# Substitutions in a nanobody designed against a bacterial glutaredoxin

The starting design is a 121-residue nanobody (VHH) modelled against a bacterial glutaredoxin, with its CDR3 loop lying along a strand of the target. All structures and binding effects described here are computed, and none has been measured.

Target sequence: MTDKVIIYTSPGCPDCAAVKNWLKKNNIQYTEIDITANSNADEAYKKFGVRIAPITVIDDKFFYGTFKDQKPNLEKIFKKS

Starting nanobody: QVQLVESGGGLVQAGGSLRLSCAASGFLDNILRIAWYRQAPGKEREWVAAIPLDDGSIRYADSVKGRFTISRDNAKNTVYLQMNSLKPEDTAVYYCNVVQQKSPSLAIFYWGQGTQVTVSA

Structure prediction before any mutation:
Amino acid sequence: MTDKVIIYTSPGCPDCAAVKNWLKKNNIQYTEIDITANSNADEAYKKFGVRIAPITVIDDKFFYGTFKDQKPNLEKIFKKS
Amino acid sequence: QVQLVESGGGLVQAGGSLRLSCAASGFLDNILRIAWYRQAPGKEREWVAAIPLDDGSIRYADSVKGRFTISRDNAKNTVYLQMNSLKPEDTAVYYCNVVQQKSPSLAIFYWGQGTQVTVSA
């Protein structure tokens, strides 16, 4: 099975859009959670110790920070030879 | 990496208490968050309590507030869960979980093997 990918995003977030676009271009399915909705920011804080989007969660790992910072990690996971 | 070993589980009557321990070893730099989770038979693993280390604020699931206390002893690299006023609904395998930052934008979850807690009516 392919890894389950969850991305925490916020409205109007350019780095969130960039991560989602990268995932789409690479045919990676993901579930999106709006971190500004409900108690999702506190849920992220409880789960990850971070609460600022984008947060990209894959199995036992997560990436956070800008798309520029996340991209090398995304490539290691999904584009390894 | 990080290795986590839970202990302190067992059989206890409703209303009783248990103290769980989670001994951490290995490379323990840059821990972002410490937590306890539990999993009852036939159910998904659920979050119980957490300490995000950015500000050290403690969070509890509503079902355990006022009964459970998470704490840590940094000298022993050990995390505790004090469980008081136990109910049969608390029966589960309890897991220690930490989040470690591996690089500026990458973090990893580590899990222990779990310890069984059984609360009889």

Residues are numbered sequentially along each chain, without an antibody numbering scheme. In CDR3, Ser105, Ala107 and Phe109 form backbone hydrogen bonds with target Tyr64, Phe62 and Asp60, respectively. The nanobody's Val99 contacts target Phe62, and its Gln101 hydrogen-bonds to target Tyr64.

A second patch centres on the target helix carrying Asp42, Tyr45, Lys46 and Lys47. Here Arg33 of CDR1 hydrogen-bonds to the Lys47 backbone, and framework Trp47 rests against Lys46. From CDR2, Pro52, Asp54 and Asp55 gather around Tyr45, while Arg59 forms a salt bridge with Asp42.

Each design is made from, and compared with, the best one so far, called the template.

## CDR1 and the CDR3 strand

Leu32Trp changes a CDR1 residue that only grazes target Phe48, Gly49, Val50, Phe62 and Tyr64. The design is far less likely to bind, by the model, and is set aside. No reliable placement on the target emerges, so contacts cannot explain the result. One possibility is that the space around the leucine is too small for an indole ring.

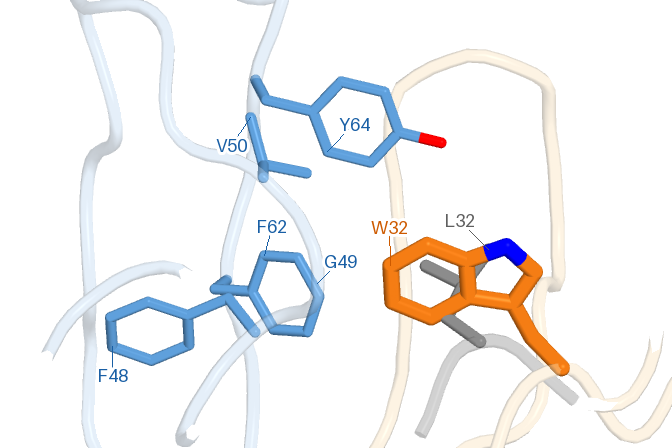
Leu32Trp beside target Phe48, Gly49, Val50, Phe62 and Tyr64, with the old side chain in gray, the new one in orange and target residues in blue. These views use one predicted model apiece and draw its polar contacts as dashes; the description keeps to bonds found in a majority of the models.

Leu106Glu + Phe109His alters two CDR3 side chains. Leu106 lies against target Lys61 and Phe63, and Phe109 against Phe48, Asp60, Lys61 and Phe62. Predicted binding is greatly reduced, and the starting design remains the template. The model again cannot settle on a complex. Making both hydrophobic residues polar plausibly weakens their hold on the target's aromatic rings, though the two effects cannot be separated.

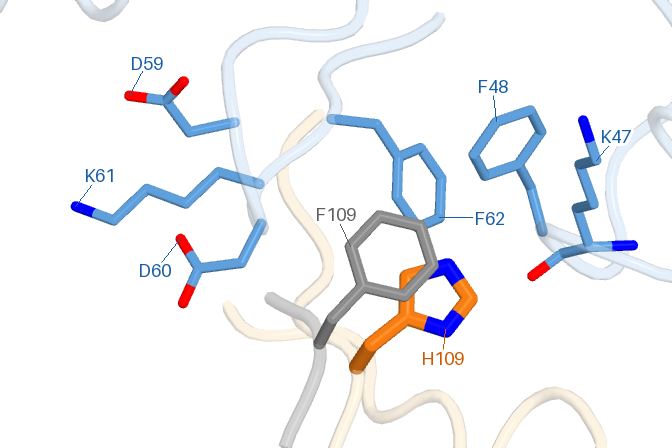
Phe109His with target Lys47, Phe48, Asp59, Asp60, Lys61 and Phe62.

Ile108Glu replaces a CDR3 residue that has only marginal contact with target Asp60 and Lys61. Predicted affinity is higher, and this design becomes the template. Glu108 lies along Lys61 and forms a salt bridge with it, while the nanobody's Arg33 gains contact with target Phe48. The likely benefit is that a little-used hydrophobic side chain gives way to a charge that complements the lysine.

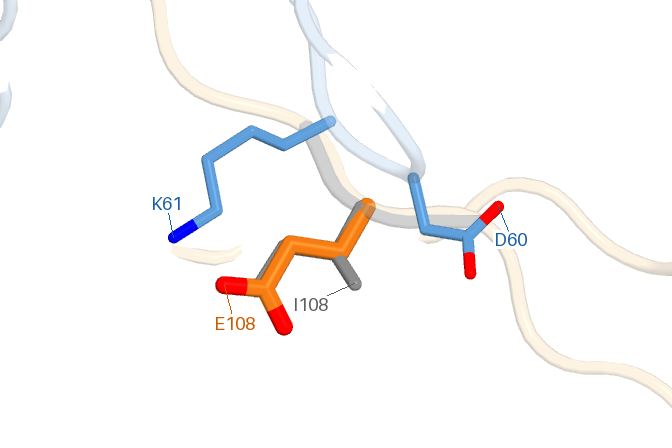
Ile108Glu with target Asp60 and Lys61.

## The Tyr45 helix and the 105–107 segment of CDR3

Leu32Met + Pro52Phe combines substitutions in CDR1 and CDR2. In the template, Leu32 contacts target Tyr64 and Pro52 contacts target Tyr45. The design ranks better, and both substitutions are carried forward. Met32 keeps the Tyr64 contact, and Phe52 extends from Tyr45 to Lys46 and Gly49. The nanobody's Asp54 trades packing against Tyr45 for a hydrogen bond, and its Arg33 loses packing against Lys46 and Phe48. Wider coverage of the helix or the flexibility of methionine could help, but neither substitution can be credited alone.

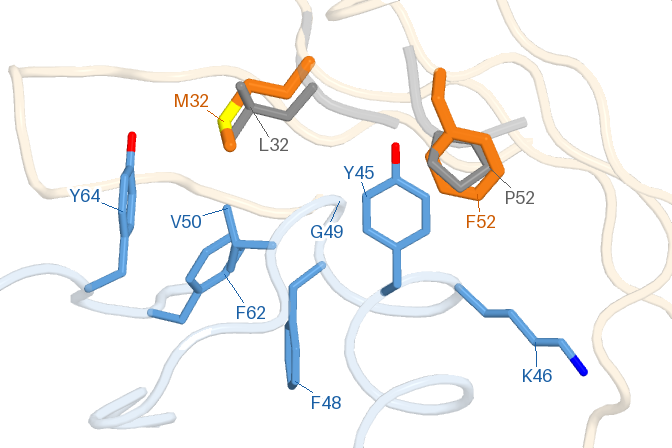
Leu32Met + Pro52Phe with target Tyr45, Lys46, Phe48, Gly49, Val50, Phe62 and Tyr64.

Leu106Tyr puts an aromatic ring at the CDR3 position that meets target Lys61 and Phe63. Predicted binding is essentially unchanged, so the template keeps its leucine. Tyr106 retains both contacts and reaches target Asn73, but the salt bridge from the nanobody's Glu108 to Lys61 disappears. The site evidently has room for a ring, and the gain and loss may offset each other.

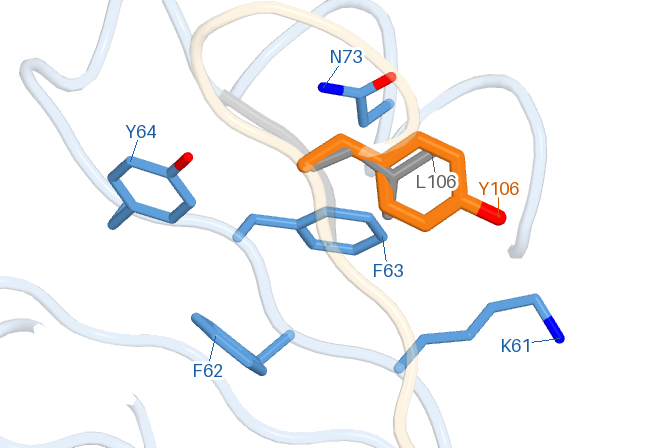
Leu106Tyr with target Lys61, Phe62, Phe63, Tyr64 and Asn73.

Asp54Asn + Ser105Asp removes a negative charge from CDR2 and adds one to CDR3. Asp54 hydrogen-bonds to target Tyr45. Ser105, besides its backbone pairing with target Tyr64, touches Asp69 and hydrogen-bonds to the Asp69 backbone and to Asn73. The design ranks far worse and is dropped. Asn54 scarcely reaches Tyr45, and the nanobody's Met32 leaves Tyr64. Asp105 keeps the backbone pairing but loses the other hydrogen bonds and brings a like charge next to Asp69. Both the repulsion and the lost bonds may contribute.

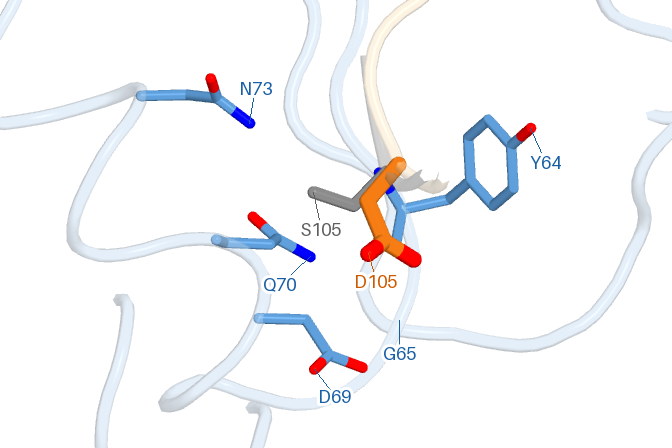
Ser105Asp with target Tyr64, Gly65, Asp69, Gln70 and Asn73.

Phe52Leu shrinks the CDR2 side chain that covers target Tyr45, Lys46 and Gly49. Predicted affinity stays about the same, and Phe52 is retained. Leu52 contacts only Tyr45, against which the nanobody's Asp54 now packs again. The extra reach of phenylalanine therefore seems dispensable, and hydrophobic contact with Tyr45 may be enough.

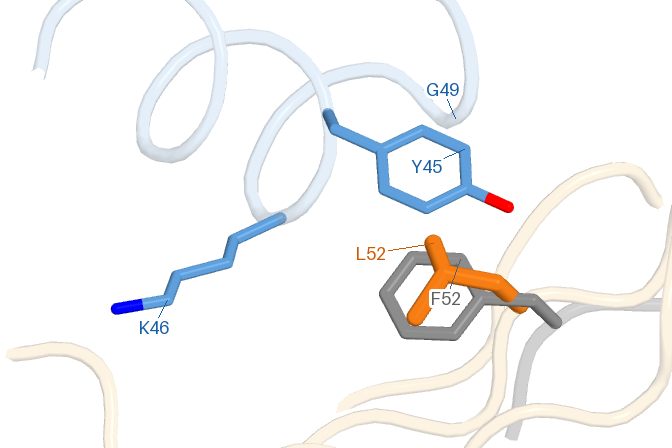
Phe52Leu with target Tyr45, Lys46 and Gly49.

Ala107Pro falls in the middle of the CDR3 strand, where alanine touches target Phe62 and pairs with its backbone. By the model, this design is much less likely to bind, and the template stands. No dependable complex is obtained. Proline lacks an amide hydrogen and restricts the backbone, so it probably disrupts the pairing between the strands.

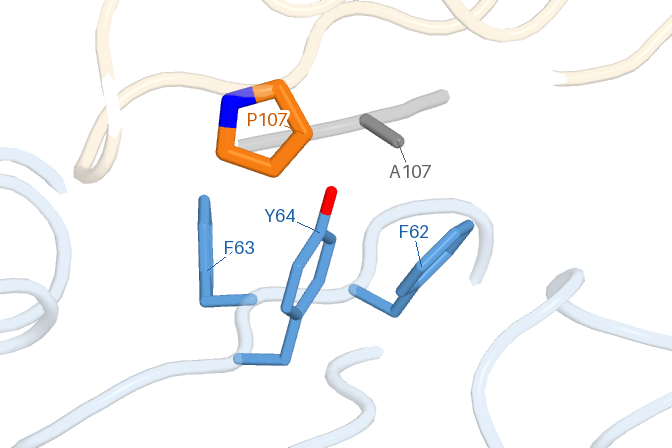
Ala107Pro with target Phe62, Phe63 and Tyr64.

Leu106Ile swaps the CDR3 leucine lying against target Lys61 and Phe63 for its isomer. Predicted affinity is much lower, and leucine stays. Ile106 keeps Phe63 and gains Asn73 but loses Lys61, while the neighbouring Ser105 stops packing against target Asp69. Since tyrosine is tolerated here, shape probably matters more than size: branching at the β-carbon may crowd the strand and deny the side chain its reach to Lys61.

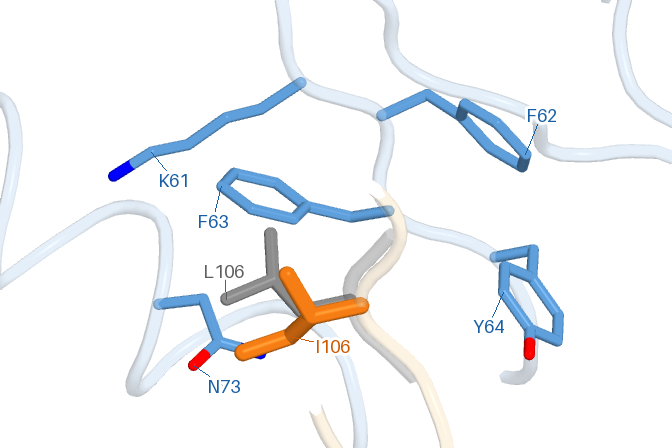
Leu106Ile with target Lys61, Phe62, Phe63, Tyr64 and Asn73.

Ser105Thr adds a methyl group to the CDR3 serine that hydrogen-bonds with target Tyr64, Asp69 and Asn73. Predicted binding falls sharply, and the substitution is not kept. Thr105 preserves the bonds to the Tyr64 and Asp69 backbones and now presses against Tyr64, but the bond to Asn73 is gone. A tight site, in which even a methyl group disturbs the fit, would account for this.

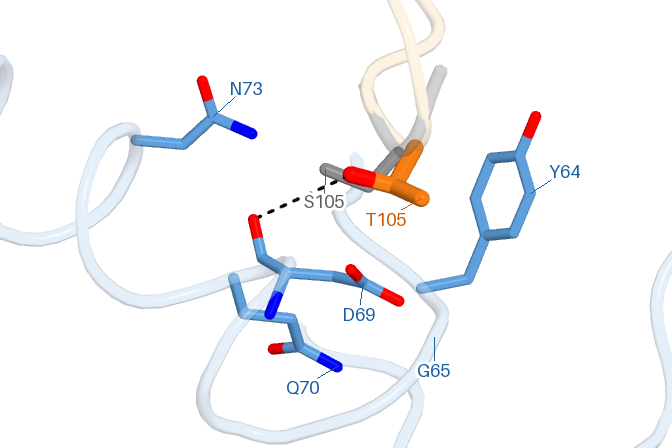
Ser105Thr with target Tyr64, Gly65, Asp69, Gln70 and Asn73.

Ser105Asn + Ala107Ser enlarges two small CDR3 residues, the first engaging target Tyr64, Asp69 and Asn73, the second target Phe62. The design ranks far below the template and is discarded. Ser107 reproduces the contacts of alanine, whereas Asn105 keeps only the backbone bond to Tyr64. Elsewhere in the nanobody, Met32 loses contact with Tyr64, and Asp54 and Arg59 lose their interactions with Tyr45. The contacts point toward position 105, although a cost from Ser107 cannot be excluded.

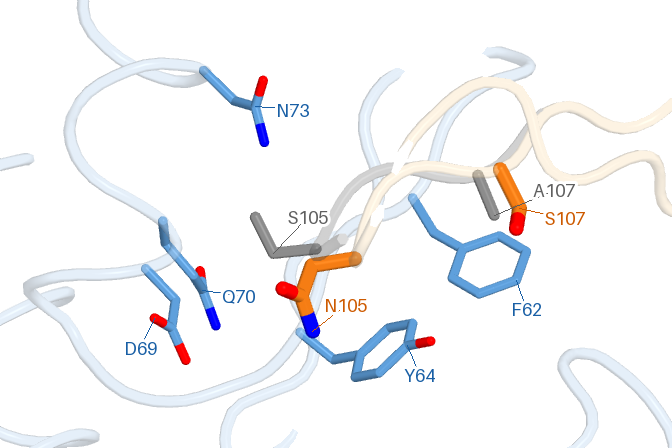
Ser105Asn + Ala107Ser with target Phe62, Tyr64, Asp69, Gln70 and Asn73.

## CDR3 side chains along target residues 60–64

Gln101Glu + Leu106Trp changes the CDR3 glutamine that hydrogen-bonds to target Tyr64 and the leucine that contacts target Lys61 and Phe63. Predicted binding is improved, and the pair joins the template. Glu101 maintains the bond to Tyr64. Trp106 keeps both leucine contacts and extends to Asn73, Lys76 and Ile77 on the adjacent target helix. The nanobody's Ser105 no longer packs against Asp69, and its Glu108 gives up the salt bridge to Lys61. The broad indole surface is a plausible source of the gain, but a carboxylate at 101 may also accept a stronger hydrogen bond, and neither substitution is isolated.

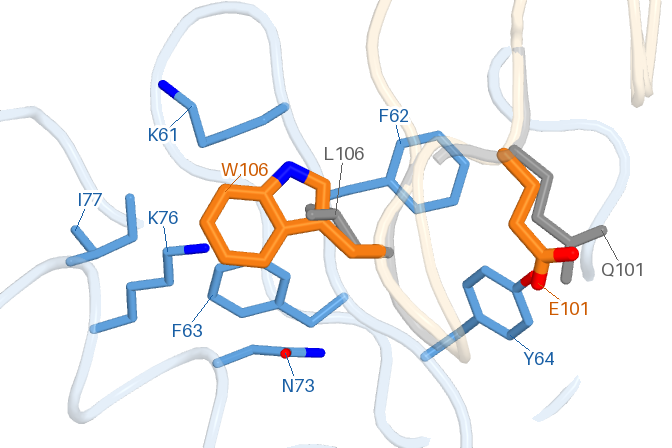
Gln101Glu + Leu106Trp with target Lys61, Phe62, Phe63, Tyr64, Asn73, Lys76 and Ile77.

Phe109Tyr adds a hydroxyl to the CDR3 ring that now sits among target Lys47, Phe48, Asp60 and Phe62. The design is far less likely to bind, according to the model, so phenylalanine remains. Tyr109 keeps most contacts, including the backbone bond to Asp60, loses Lys47 and gains a hydrogen bond to the Asp59 backbone. These changes do little to explain so large a drop. Burying the hydroxyl may cost more than its new bond returns.

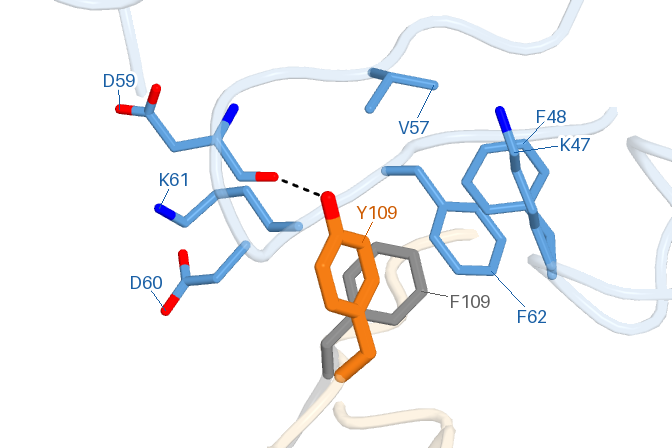
Phe109Tyr with target Lys47, Phe48, Val57, Asp59, Asp60, Lys61 and Phe62.

## CDR3 positions 105 and 107 and the helix-facing residues

Arg33Tyr + Ser105Ile involves both patches. In this template, Arg33 of CDR1 lies against target Lys47 and hydrogen-bonds to the backbones of Lys46 and Lys47. Ser105 pairs with the target Tyr64 backbone and also hydrogen-bonds to it through its side chain. Predicted affinity is far lower, and neither substitution is kept. The model finds no convincing binding mode. Tyrosine is unlikely to reproduce arginine's bonds at the helix end, and isoleucine is bulky and has no hydroxyl, so either could be responsible.

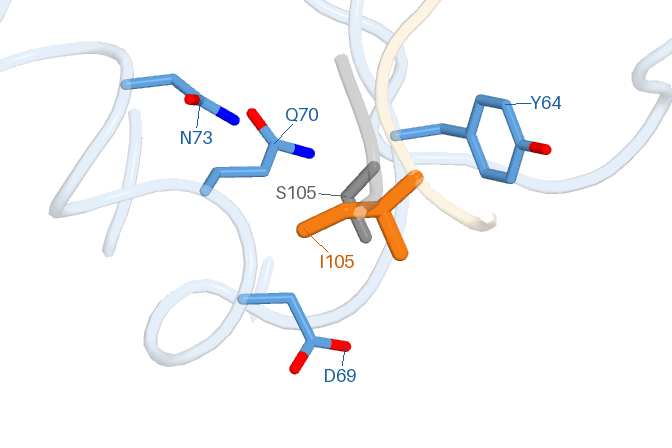
Ser105Ile with target Tyr64, Asp69 and Asn73.

Ser105Asp, now on its own, replaces the CDR3 hydroxyl that bonds to the target Tyr64 backbone. The design ranks worse, leaving the template as it is. Asp105 retains the backbone pairing, loses the side-chain bond and sits against the like-charged target Asp69. In the nanobody, Met32 loses target Tyr64, Pro104 loses its backbone bond to Asn73, and Trp106 loses Lys76. Glu108 recovers its salt bridge to Lys61 but also approaches the negative Asp60. Repulsion probably contributes, although the result with neutral threonine suggests that fit matters here too.

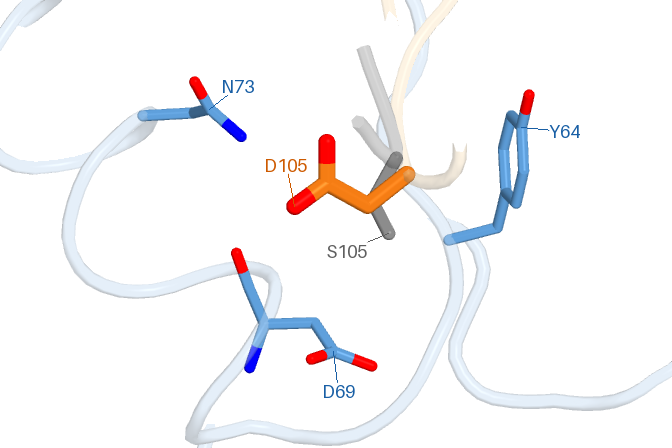
Ser105Asp with target Tyr64, Asp69 and Asn73.

Phe52Gln + Ser105Thr replaces the CDR2 ring over target Tyr45, Lys46 and Gly49 together with the CDR3 serine bonded to target Tyr64. Predicted binding is strongly reduced, and the template is retained. Gln52 touches only Tyr45, while Thr105 touches Asp69 and loses the side-chain bond to Tyr64. The nanobody's Met32, Asp54 and Pro104 lose their interactions with Tyr64, Tyr45 and Asn73, respectively, although Arg33 regains Lys46 and Glu108 its salt bridge. Threonine alone was very costly in the previous template, so the effect of glutamine is unresolved.

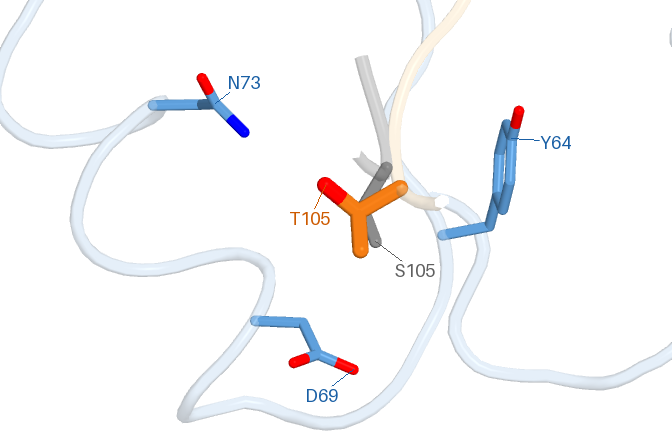
Ser105Thr with target Tyr64, Asp69 and Asn73.

Arg33Ser + Ala107Val shortens the CDR1 residue bonded to the target Lys46 and Lys47 backbones and enlarges the CDR3 residue facing target Phe62. This design ranks far worse and is not pursued. Its position on the target is too uncertain to yield contacts. Serine is probably too short to reach the helix, and valine may crowd Phe62, but their shares of the loss are unknown.

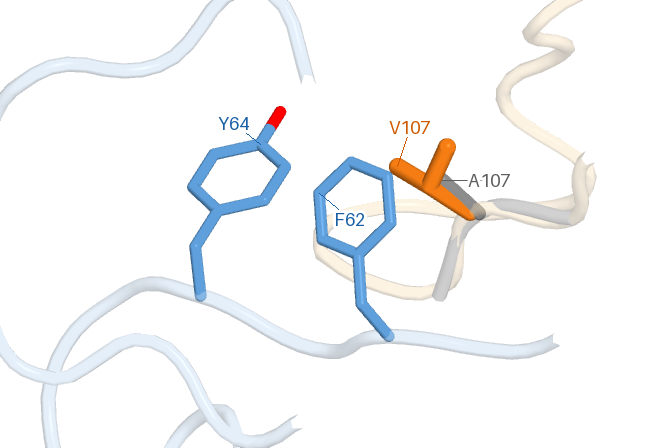
Ala107Val with target Phe62 and Tyr64.

Ala107Leu places a longer side chain where the CDR3 alanine touches and pairs with target Phe62. Predicted affinity is much lower, and alanine is kept. Leu107 preserves those interactions and adds contact with target Tyr64. The nanobody's Glu101 and Ser105 also pack against Tyr64, while its Met32 loses that contact. Despite the added contacts, the leucine seems to overfill the space beside Phe62 and Tyr64.

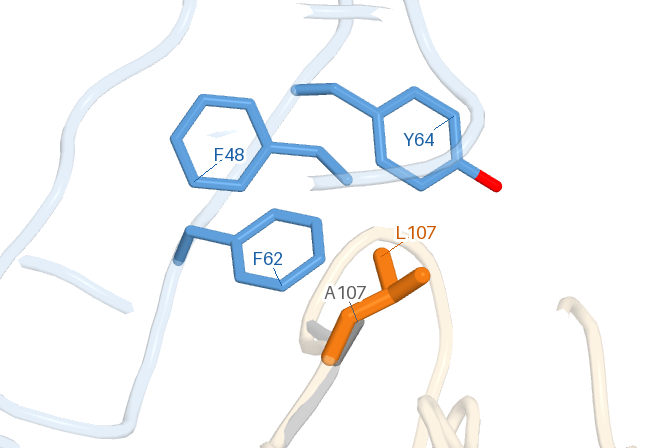
Ala107Leu with target Phe48, Phe62 and Tyr64.

## The resulting interface

The best design overall is Leu32Met + Pro52Phe + Gln101Glu + Leu106Trp + Ile108Glu. It ranks far better than the starting design, and its interface is predicted with confidence.

Final nanobody: QVQLVESGGGLVQAGGSLRLSCAASGFLDNIMRIAWYRQAPGKEREWVAAIFLDDGSIRYADSVKGRFTISRDNAKNTVYLQMNSLKPEDTAVYYCNVVQEKSPSWAEFYWGQGTQVTVSA

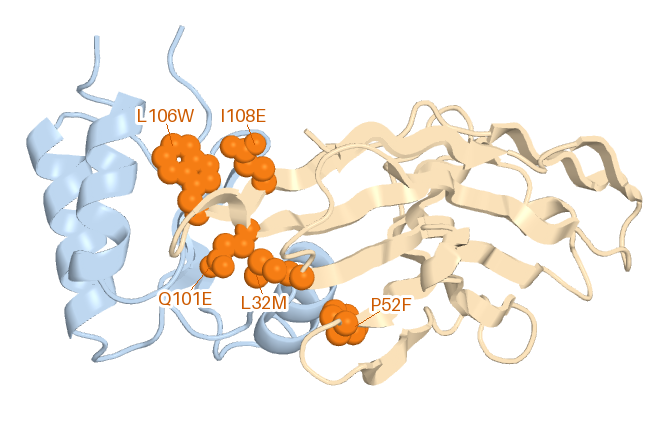
The whole final complex, with the target in pale blue, the nanobody in pale orange and the side chains that differ from the start as orange spheres.

The predictions favor a CDR3 whose backbone pairs with target Asp60, Phe62 and Tyr64 through closely fitted residues. They prefer serine at nanobody position 105, alanine at 107 and phenylalanine at 109. Position 106 has room for a large hydrophobic side chain, with tryptophan spanning from the target strand to Lys76 and Ile77. Glutamate suits position 108 beside target Lys61, although its salt bridge does not persist. Glutamate at 101 and methionine at 32 both engage target Tyr64, but each enters only as part of a pair.

At the target's Tyr45 helix, the favored designs carry phenylalanine or leucine at 52, with Arg33 bonded to the helix backbone, Asp54 to Tyr45 and Arg59 to Asp42. The individual value of these three polar residues is not established.

The predictions argue against tryptophan at 32, added bulk or negative charge at 105, isoleucine at 106, proline or leucine at 107, tyrosine at 109, and making 106 and 109 polar together. Along the target strand, even a single added methyl or hydroxyl can greatly reduce predicted binding.